# Fitting a minibinder to a dehydrogenase NAD-binding domain

This site poses a mixed chemical problem. Its strands offer backbone groups that need hydrogen-bond partners, while the leucines and isoleucines around them need nonpolar cover, and a few polar side chains interrupt that greasy surface. The target is a glucose-6-phosphate dehydrogenase NAD-binding domain-containing protein from Oscillatoriales, and the binder is an 81-residue miniprotein. All structures and binding effects here are computed and would need testing at the bench.

Target sequence: MAKTLILHGSSGDLSQRQILPALLILHKTGQLNSMKIIALAMEPWDTDTFASKMWEAMLAKNSVPKGYTESDWLDFVQEKVLYMNLNLEVSDEKQVA

Starting binder: MKKKYTIHVFSKNYRVEIDENNNIVVIDLKTGKEIRYSLEIISKFLEEDDEIFFVFDPEDGEVYPVFDDDGNFIGLLIVKN

Predicted structure:
């Protein structure tokens, strides 16, 4: 049985300051195991764009965990994260958010 | 064979349900507003019988990892200051 974490509002300030740094640490310490992360937000991004935008945001907020590199972050995102733009997905289904 | 998901929510501000049309319904308990999206949007990323853990980015707070009795990470608890 696999586990999936859905992070709603994944591009927000708390995600940039605390949630994403914490998930990166958990990944690098082997504590995420089989868990995958679906990052949901309203920005019209793909996963690669989400990764670069959040890396820039974490740097700007000085929230990158000490000793962690952009390579660590990108490896984590590539292995564990799928970003999905809720705005486009909601529009495709003709539902209003 | 139908997919069956177990949903866990570590939030005082949000509730999550799956409706009869297989939509995820996120309910903001402070405002009563709802956001609906099809489970199929995320289903290609999910495996059968997945446990689903919802984490929300509220206004502010402190983030704590949650572990089960076996020491497995199962989510994040956000405590408002």
């Amino acid at each position: 049985m696999a586990k999936t974490l859905i992070l709603h509002g994944s591009s927000g300030d708390l995600s940039q300051r605390q949630i994403l740094p914490a998930l990166l640490i958990l990944h690098k310490t082997g504590q995420l195991n089989s868990m995958k992360i679906i990052a949901l937000a309203m920005e019209p991004w793909d996963t690669d764009t989400f990764a670069s935008k959040m890396w820039e945001a974490m740097l700007a907020k000085n929230s990158v965990p000490k000793g962690y590199t952009e390579s660590d972050w990108l490896d984590f995102v590539q292995e564990k994260v799928l970003y999905m733009n809720l705005n486009l997905e909601v529009s495709d289904e003709k539902q209003v958010a | 064979m139908k997919k069956k998901y177990t949903i866990h929510v570590f939030s005082k501000n949000y509730r999550v349900e799956i409706d009869e049309n297989n939509n995820i319904v996120v309910i903001d308990l402070k405002t009563g507003k709802e956001i609906r999206y099809s489970l199929e949007i995320i289903s290609k990323f999910l495996e059968e019988d997945d446990e689903i853990f919802f984490v929300f980015d509220p206004e502010d707070g402190e983030v704590y990892p949650v572990f089960d009795d076996d020491g497995n990470f199962i989510g994040l608890l956000i405590v408002k200051n």

At the start, binder residues 51 to 57 pair backbone to backbone with the target from A2 to H8. A binder helix lies against target I38 and L82, while binder V63, F73, L76 and I78 cover the target's helical face. Every change is in the binder, and each variant is compared with the baseline, the best design so far.

## E to Y at position 51, F to N at 53, V to K at 55

This variant is predicted to reduce affinity. All three positions lie on the pairing strand, where F53 touches target K3 and M35, and V55 touches target L5 and L7. The new complex cannot be modelled reliably, but a lysine charge against those leucines is a plausible liability.

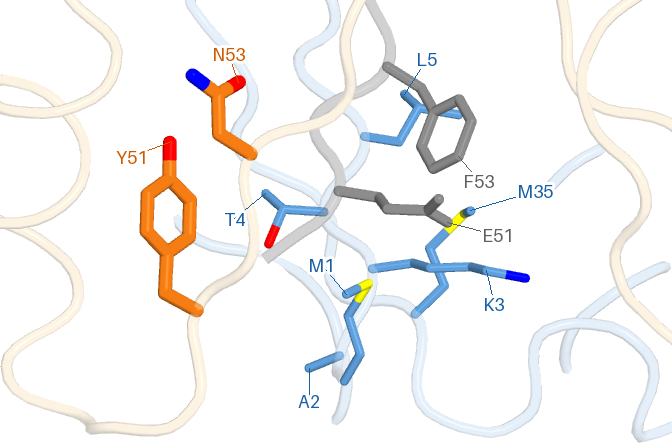
F to N at 53 and E to Y at 51, overlaid on the earlier pose near target M1 to L5 and M35, with old side chains gray, new ones orange and target residues blue. Dashes in these pictures mark polar contacts in a single prediction; the description keeps to bonds found in a majority of the models.

## R to Y at position 36, E to A at 51, F to V at 54

These changes are predicted to weaken binding. In the baseline, binder R36 only grazes target V90, E51 lies against target M1 and K3, and F54 covers target I6. Smaller side chains could leave these last surfaces exposed, though the variant's placement is too uncertain to tell.

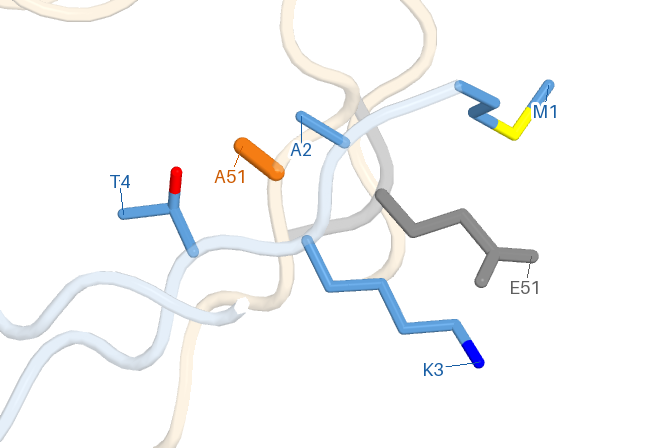
E to A at 51, overlaid on the earlier pose near target M1, A2, K3 and T4.

## S to P at position 38, I to L at 42, P to E at 58

Predicted binding improves greatly, and this becomes the baseline. In the binder helix, I42 touched target I38, whereas L42 also reaches target I6 and L40. Leucine branches farther from the backbone, which may suit this hydrophobic patch. Binder P38 makes no lasting contact and E58 keeps proline's contact with target L14, but either could still contribute.

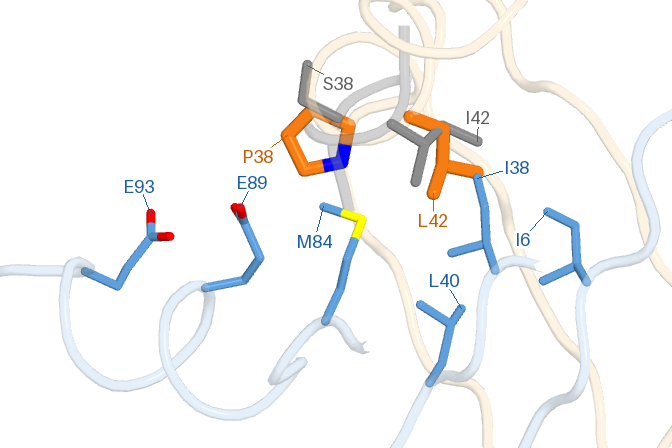
I to L at 42 and S to P at 38, with target I6, I38, L40, M84, E89 and E93.

## P to L at position 38, F to L at 56, E to M at 59

This variant is expected to bind far more loosely, and it yields no dependable arrangement. Binder F56 had rested against target H8, while P38 and E59 had little or no contact. Losing the aromatic partner for histidine, or proline's backbone restraint, could be responsible.

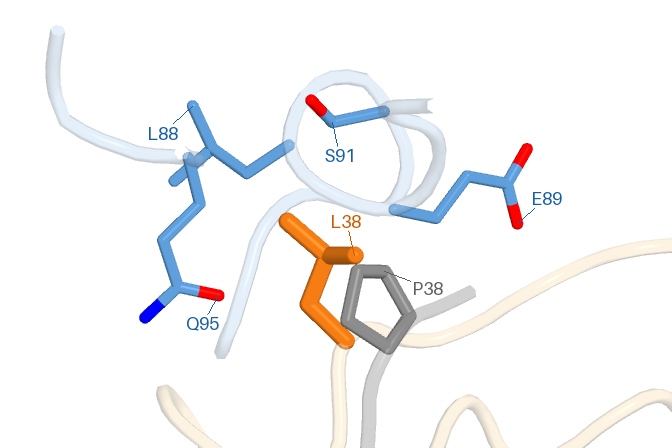
P to L at 38, with target L88, E89, S91 and Q95.

## Y to L at position 37, D to S at 57, V to G at 63

In complex with the target, this variant shows a large predicted loss of affinity. Binder Y37 spanned target H8, L40 and L86, but leucine reaches only L40. Binder S57 keeps the backbone pairing with H8 while losing aspartate's hydrogen bonds to target L14 and S15. Binder G63 gives up valine's hold on target Q18, so the interface thins in several places at once.

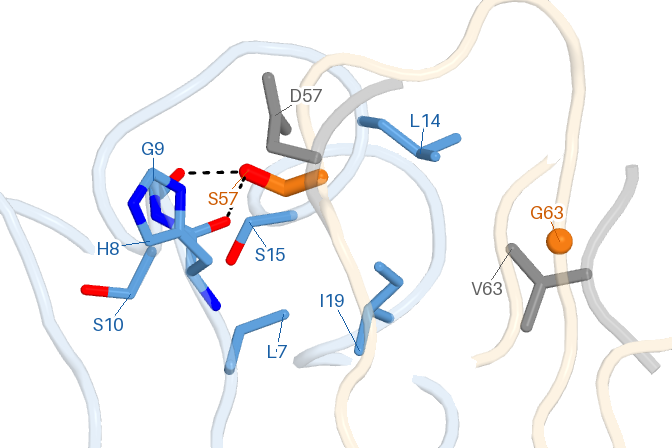
D to S at 57 and V to G at 63, with target L7 to S10, L14, S15 and I19.

## E to S at position 51, V to M at 55, F to N at 56

These changes are predicted to weaken binding sharply. Binder S51 loses the backbone bonds to target A2 and T4, suggesting a frayed strand end. Binder M55 trades target L5 for I19, and N56 still meets target H8, though without an aromatic face.

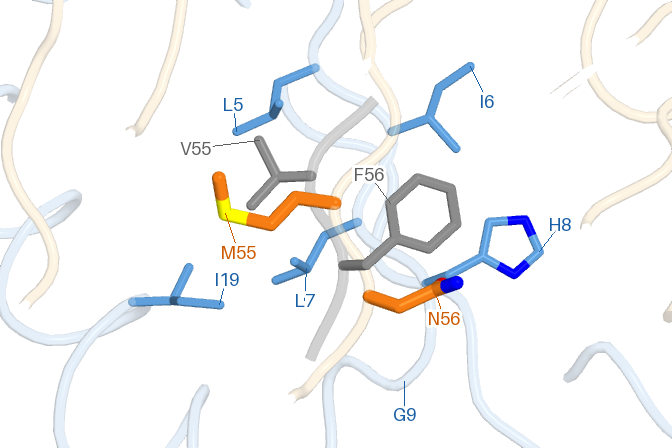
V to M at 55 and F to N at 56, with target L5 to G9 and I19.

## F to Y at position 10, F to Y at 45, D to G at 57

Predicted binding holds about level, so the baseline stays. Binder position 10 remains off the interface, and the helical ring at 45 shifts from target L82 and M84 to K36, I38 and L82. Binder G57 loses aspartate's side-chain interactions but makes backbone bonds to target D13, L14 and S15 as well as H8, which may compensate.

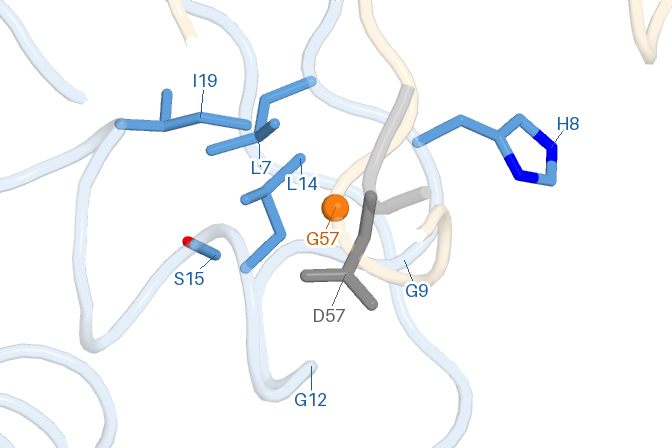
D to G at 57, with target L7, H8, G9, G12, L14, S15 and I19.

## F to Y at position 53, F to L at 54, E to K at 62

This variant is expected to bind much more loosely. Binder Y53 loses target M35, and L54 keeps target I6 but drops H8. Binder position 62 merely brushes target Q18 either way. The backbone bonds at 53 survive, so poorer side-chain fit along the strand is the likelier explanation.

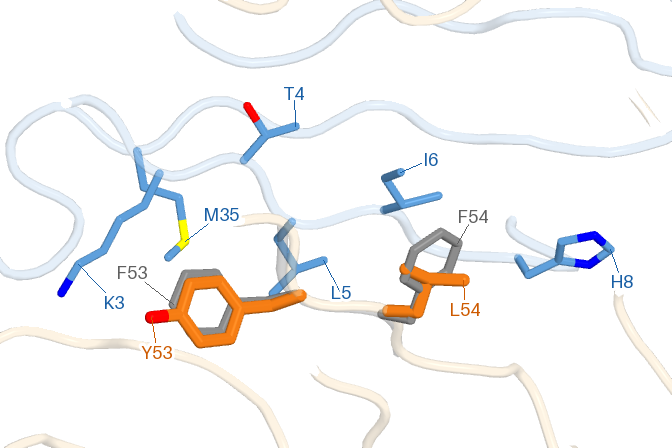
F to Y at 53 and F to L at 54, with target K3 to I6, H8 and M35.

## I to R at position 41, F to A at 53

This pair is predicted to enhance affinity and is carried forward. In the binder helix, R41 exchanges target M84 and E89 for V90. Binder A53 gives up the ring's contacts with target K3 and M35, keeps its backbone bonds to T4 and I6, and now touches L5. A methyl group may let the strands sit together more comfortably, although neither change is tested alone.

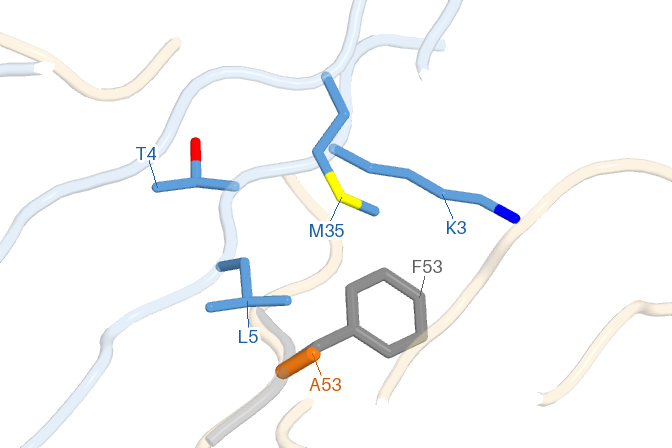
F to A at 53, with target K3, T4, L5 and M35.

## V to I at position 26, R to K at 36, F to Y at 45

These changes leave predicted binding essentially as it is and are not kept. Binder I26 touches target H8 as valine did, and K36 makes no persistent contact. Binder Y45 retains target L82 and M84 but not I38. Binder Y37 also loses its close fit against target H8 and L40, without an evident net cost.

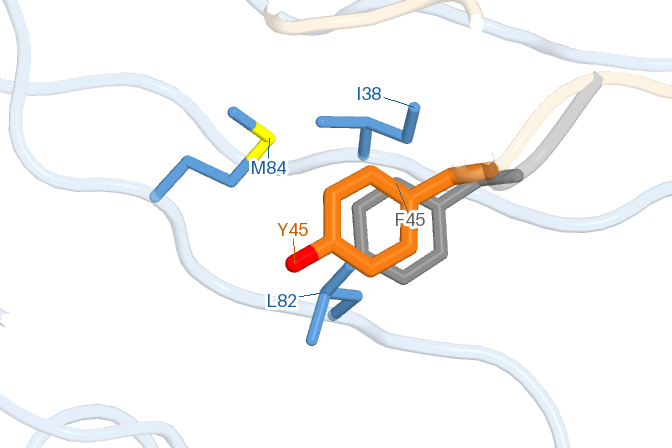
F to Y at 45, with target I38, L82 and M84.

## R to L at position 36, F to Y at 56

Predicted binding worsens markedly. Binder position 36 stays peripheral, skimming target L88 instead of V90, and Y56 still meets target H8. Elsewhere, binder V26 loses H8 and binder L76 loses target L23. The added hydroxyl may disturb the arrangement around the histidine, but the contacts hardly explain so large an effect.

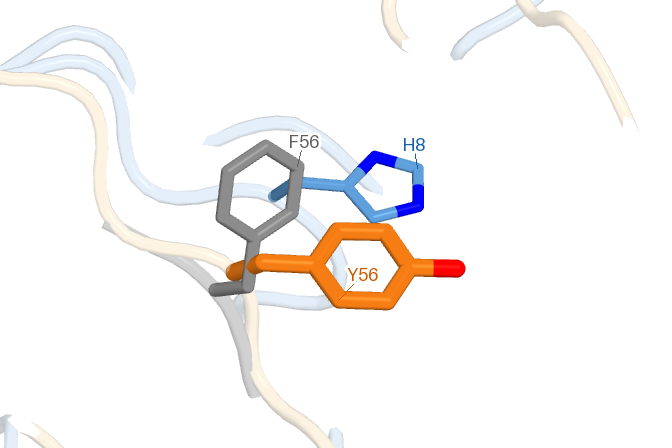
F to Y at 56, with target H8.

## Y to L at position 37, F to I at 45, V to N at 55

This variant is expected to bind far more loosely, and its position on the target is unresolved. It removes binder Y37, which now hydrogen-bonds to target H8, and the F45 ring over target I38, L82 and M84. It also puts a polar amide where binder V55 met target L5 and L7. Any of these could hurt.

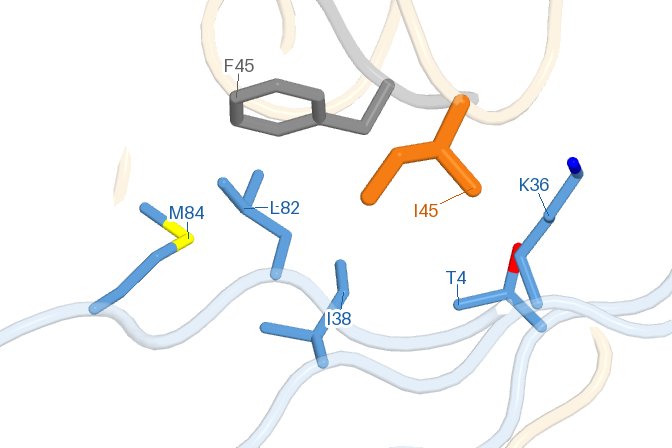
F to I at 45, with target T4, K36, I38, L82 and M84.

## E to K at position 47, D to I at 49, V to F at 55

For the complex, these changes bring a large predicted drop in affinity. Binder K47 stays clear of the target, while I49 gains contacts with target A2 to T4. Like methionine earlier, binder F55 leaves target L5 for I19, and binder V26 and Y37 both lose target H8. Extra bulk at 55 may shift the strand out of its best fit.

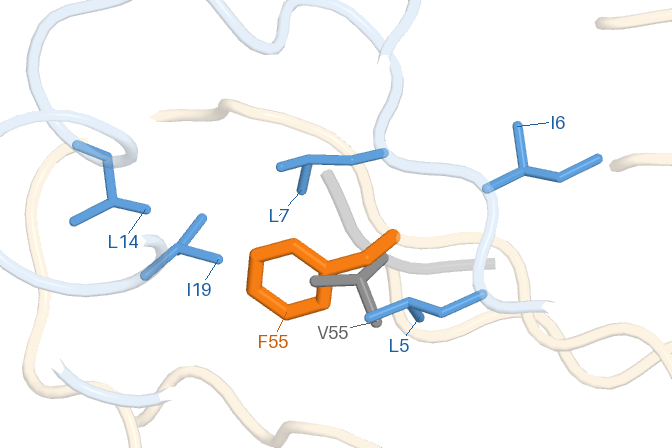
V to F at 55, with target L5, I6, L7, L14 and I19.

## R to H at position 36, A to D at 53, D to S at 60

These changes are predicted to weaken binding severely, leaving no trustworthy model of the complex. Binder R36 and D60 had only glancing contacts, with target V90 and R17 respectively. Suspicion falls on binder D53, whose carboxylate would be costly to bury beside target L5.

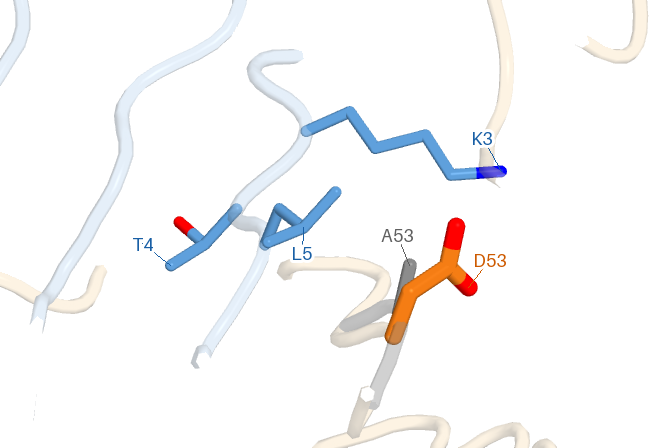
A to D at 53, with target K3, T4 and L5.

## R to N at position 41, I to Y at 52, I to K at 74

Predicted binding worsens greatly. Binder N41 swaps contact with target V90 for a hydrogen bond to E89, and position 74 stays at the fringe of target M35. On the pairing strand, binder I52 covered target I6, whereas tyrosine meets T4 instead. Losing that aliphatic match may outweigh the new polar bond.

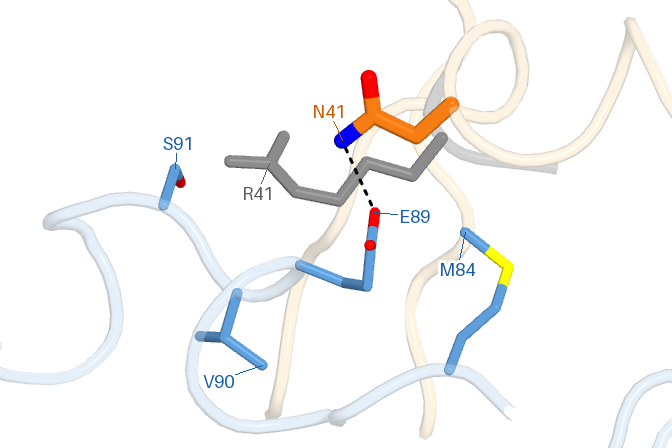
R to N at 41, with target M84, E89, V90 and S91.

## V to T at position 26, E to S at 47, E to K at 51

This variant is expected to bind about as well as the baseline, which is retained. Binder T26 still touches target H8, and position 47 stays away from the target. Binder K51 preserves the contact with target M1 and the backbone bond to T4, suggesting that charge matters little at this strand end.

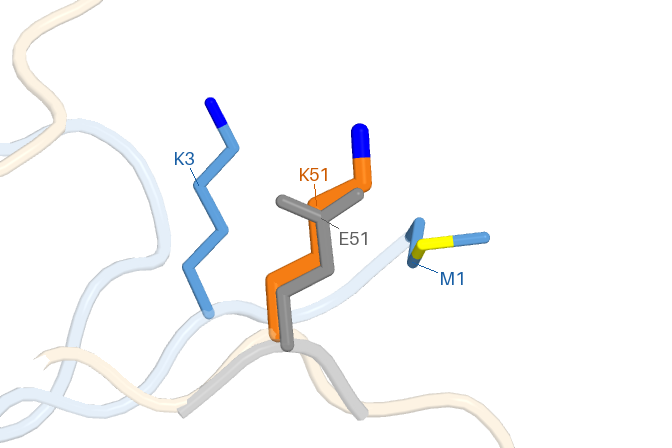
E to K at 51, with target M1 and K3.

## F to Y at position 45, D to G at 57, I to V at 74

This variant is predicted to enhance affinity and becomes the baseline. Binder Y45 keeps target L82 and M84 while releasing I38, and V74 only grazes target A2 and M35. Binder G57 retains just the backbone bond to target H8, but neighbouring E58 now touches H8 and G9 and hydrogen-bonds to the G9 backbone. Glycine may free the loop to settle there. The changes at 45 and 57 appeared together in an earlier neutral variant, so any benefit seems to depend on context.

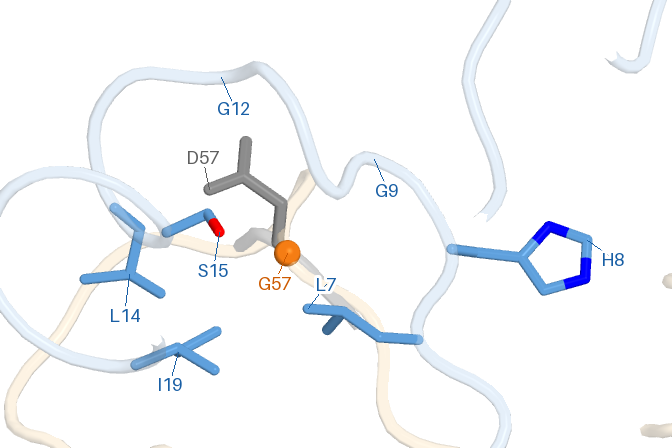
D to G at 57, with target L7, H8, G9, G12, L14, S15 and I19.

## R to K at position 36, E to D at 62, F to Y at 67

These changes are predicted to weaken binding. Binder K36 remains marginal, while D62 and Y67 gain hydrogen bonds to target Q18 and Q31 respectively. However, the ring at 67 leaves target L26, and binder E58 loses its H8 contact and G9 bond. The new bonds, which must compete with water, apparently do not repay these losses.

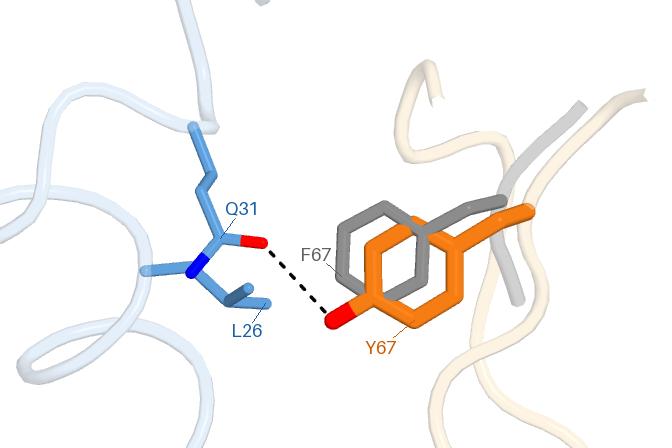
F to Y at 67, with target L26 and Q31.

## A to L at position 53, E to R at 58, E to N at 62

This variant is expected to bind more loosely. Binder L53 adds target K3 to its L5 contact, and N62 brushes target L14 instead of Q18. Binder R58 still touches target G9 but loses glutamate's hydrogen bond there, along with target H8. That loss, or crowding at 53, could explain the decline.

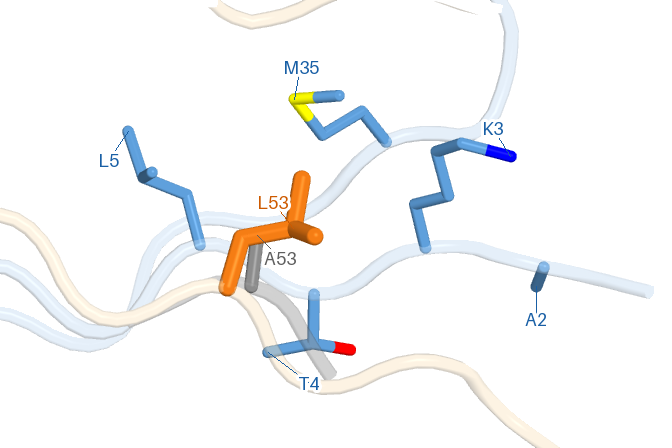
A to L at 53, with target A2 to L5 and M35.

## The overall best design

The best design carries S to P at position 38, I to R at 41, I to L at 42, F to Y at 45, F to A at 53, D to G at 57, P to E at 58 and I to V at 74. Its interface is confidently modelled, and its predicted binding is far better than the starting binder's.

Final binder: MKKKYTIHVFSKNYRVEIDENNNIVVIDLKTGKEIRYPLERLSKYLEEDDEIAFVFGEEDGEVYPVFDDDGNFVGLLIVKN

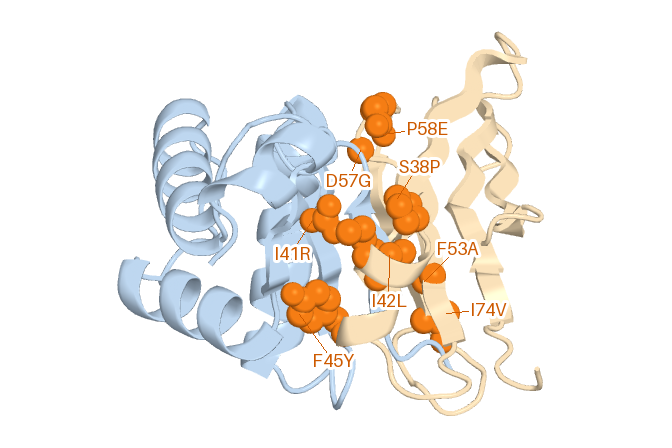
The whole final complex, with the target pale blue, the binder pale orange and side chains that differ from the start as orange spheres.

## What this target wants

The predictions favor a binder strand paired with the target's backbone from K3 to H8. On one face, small nonpolar A53 and V55 meet target L5 and L7. On the other, binder I52 and F54 cover target I6, while F54, F56 and Y37 surround target H8. At the strand's end, flexible G57 followed by E58 suits target G9.

On the flanks, the models favor leucine at binder 42 over target I6 and I38, and either phenylalanine or tyrosine at 45 against target L82 and M84. Hydrophobic binder V63, F67, F73, L76 and I78 cover the target's helical face from L14 to L26. Binder positions 26, 47 and 51 tolerate some substitution.

The predictions argue against bulk or polarity at binder 53 and 55, against replacing Y37, F54 or F56, and against trading hydrophobic cover for peripheral hydrogen bonds. Because the changes always come in groups, these preferences are inferences from recurring patterns.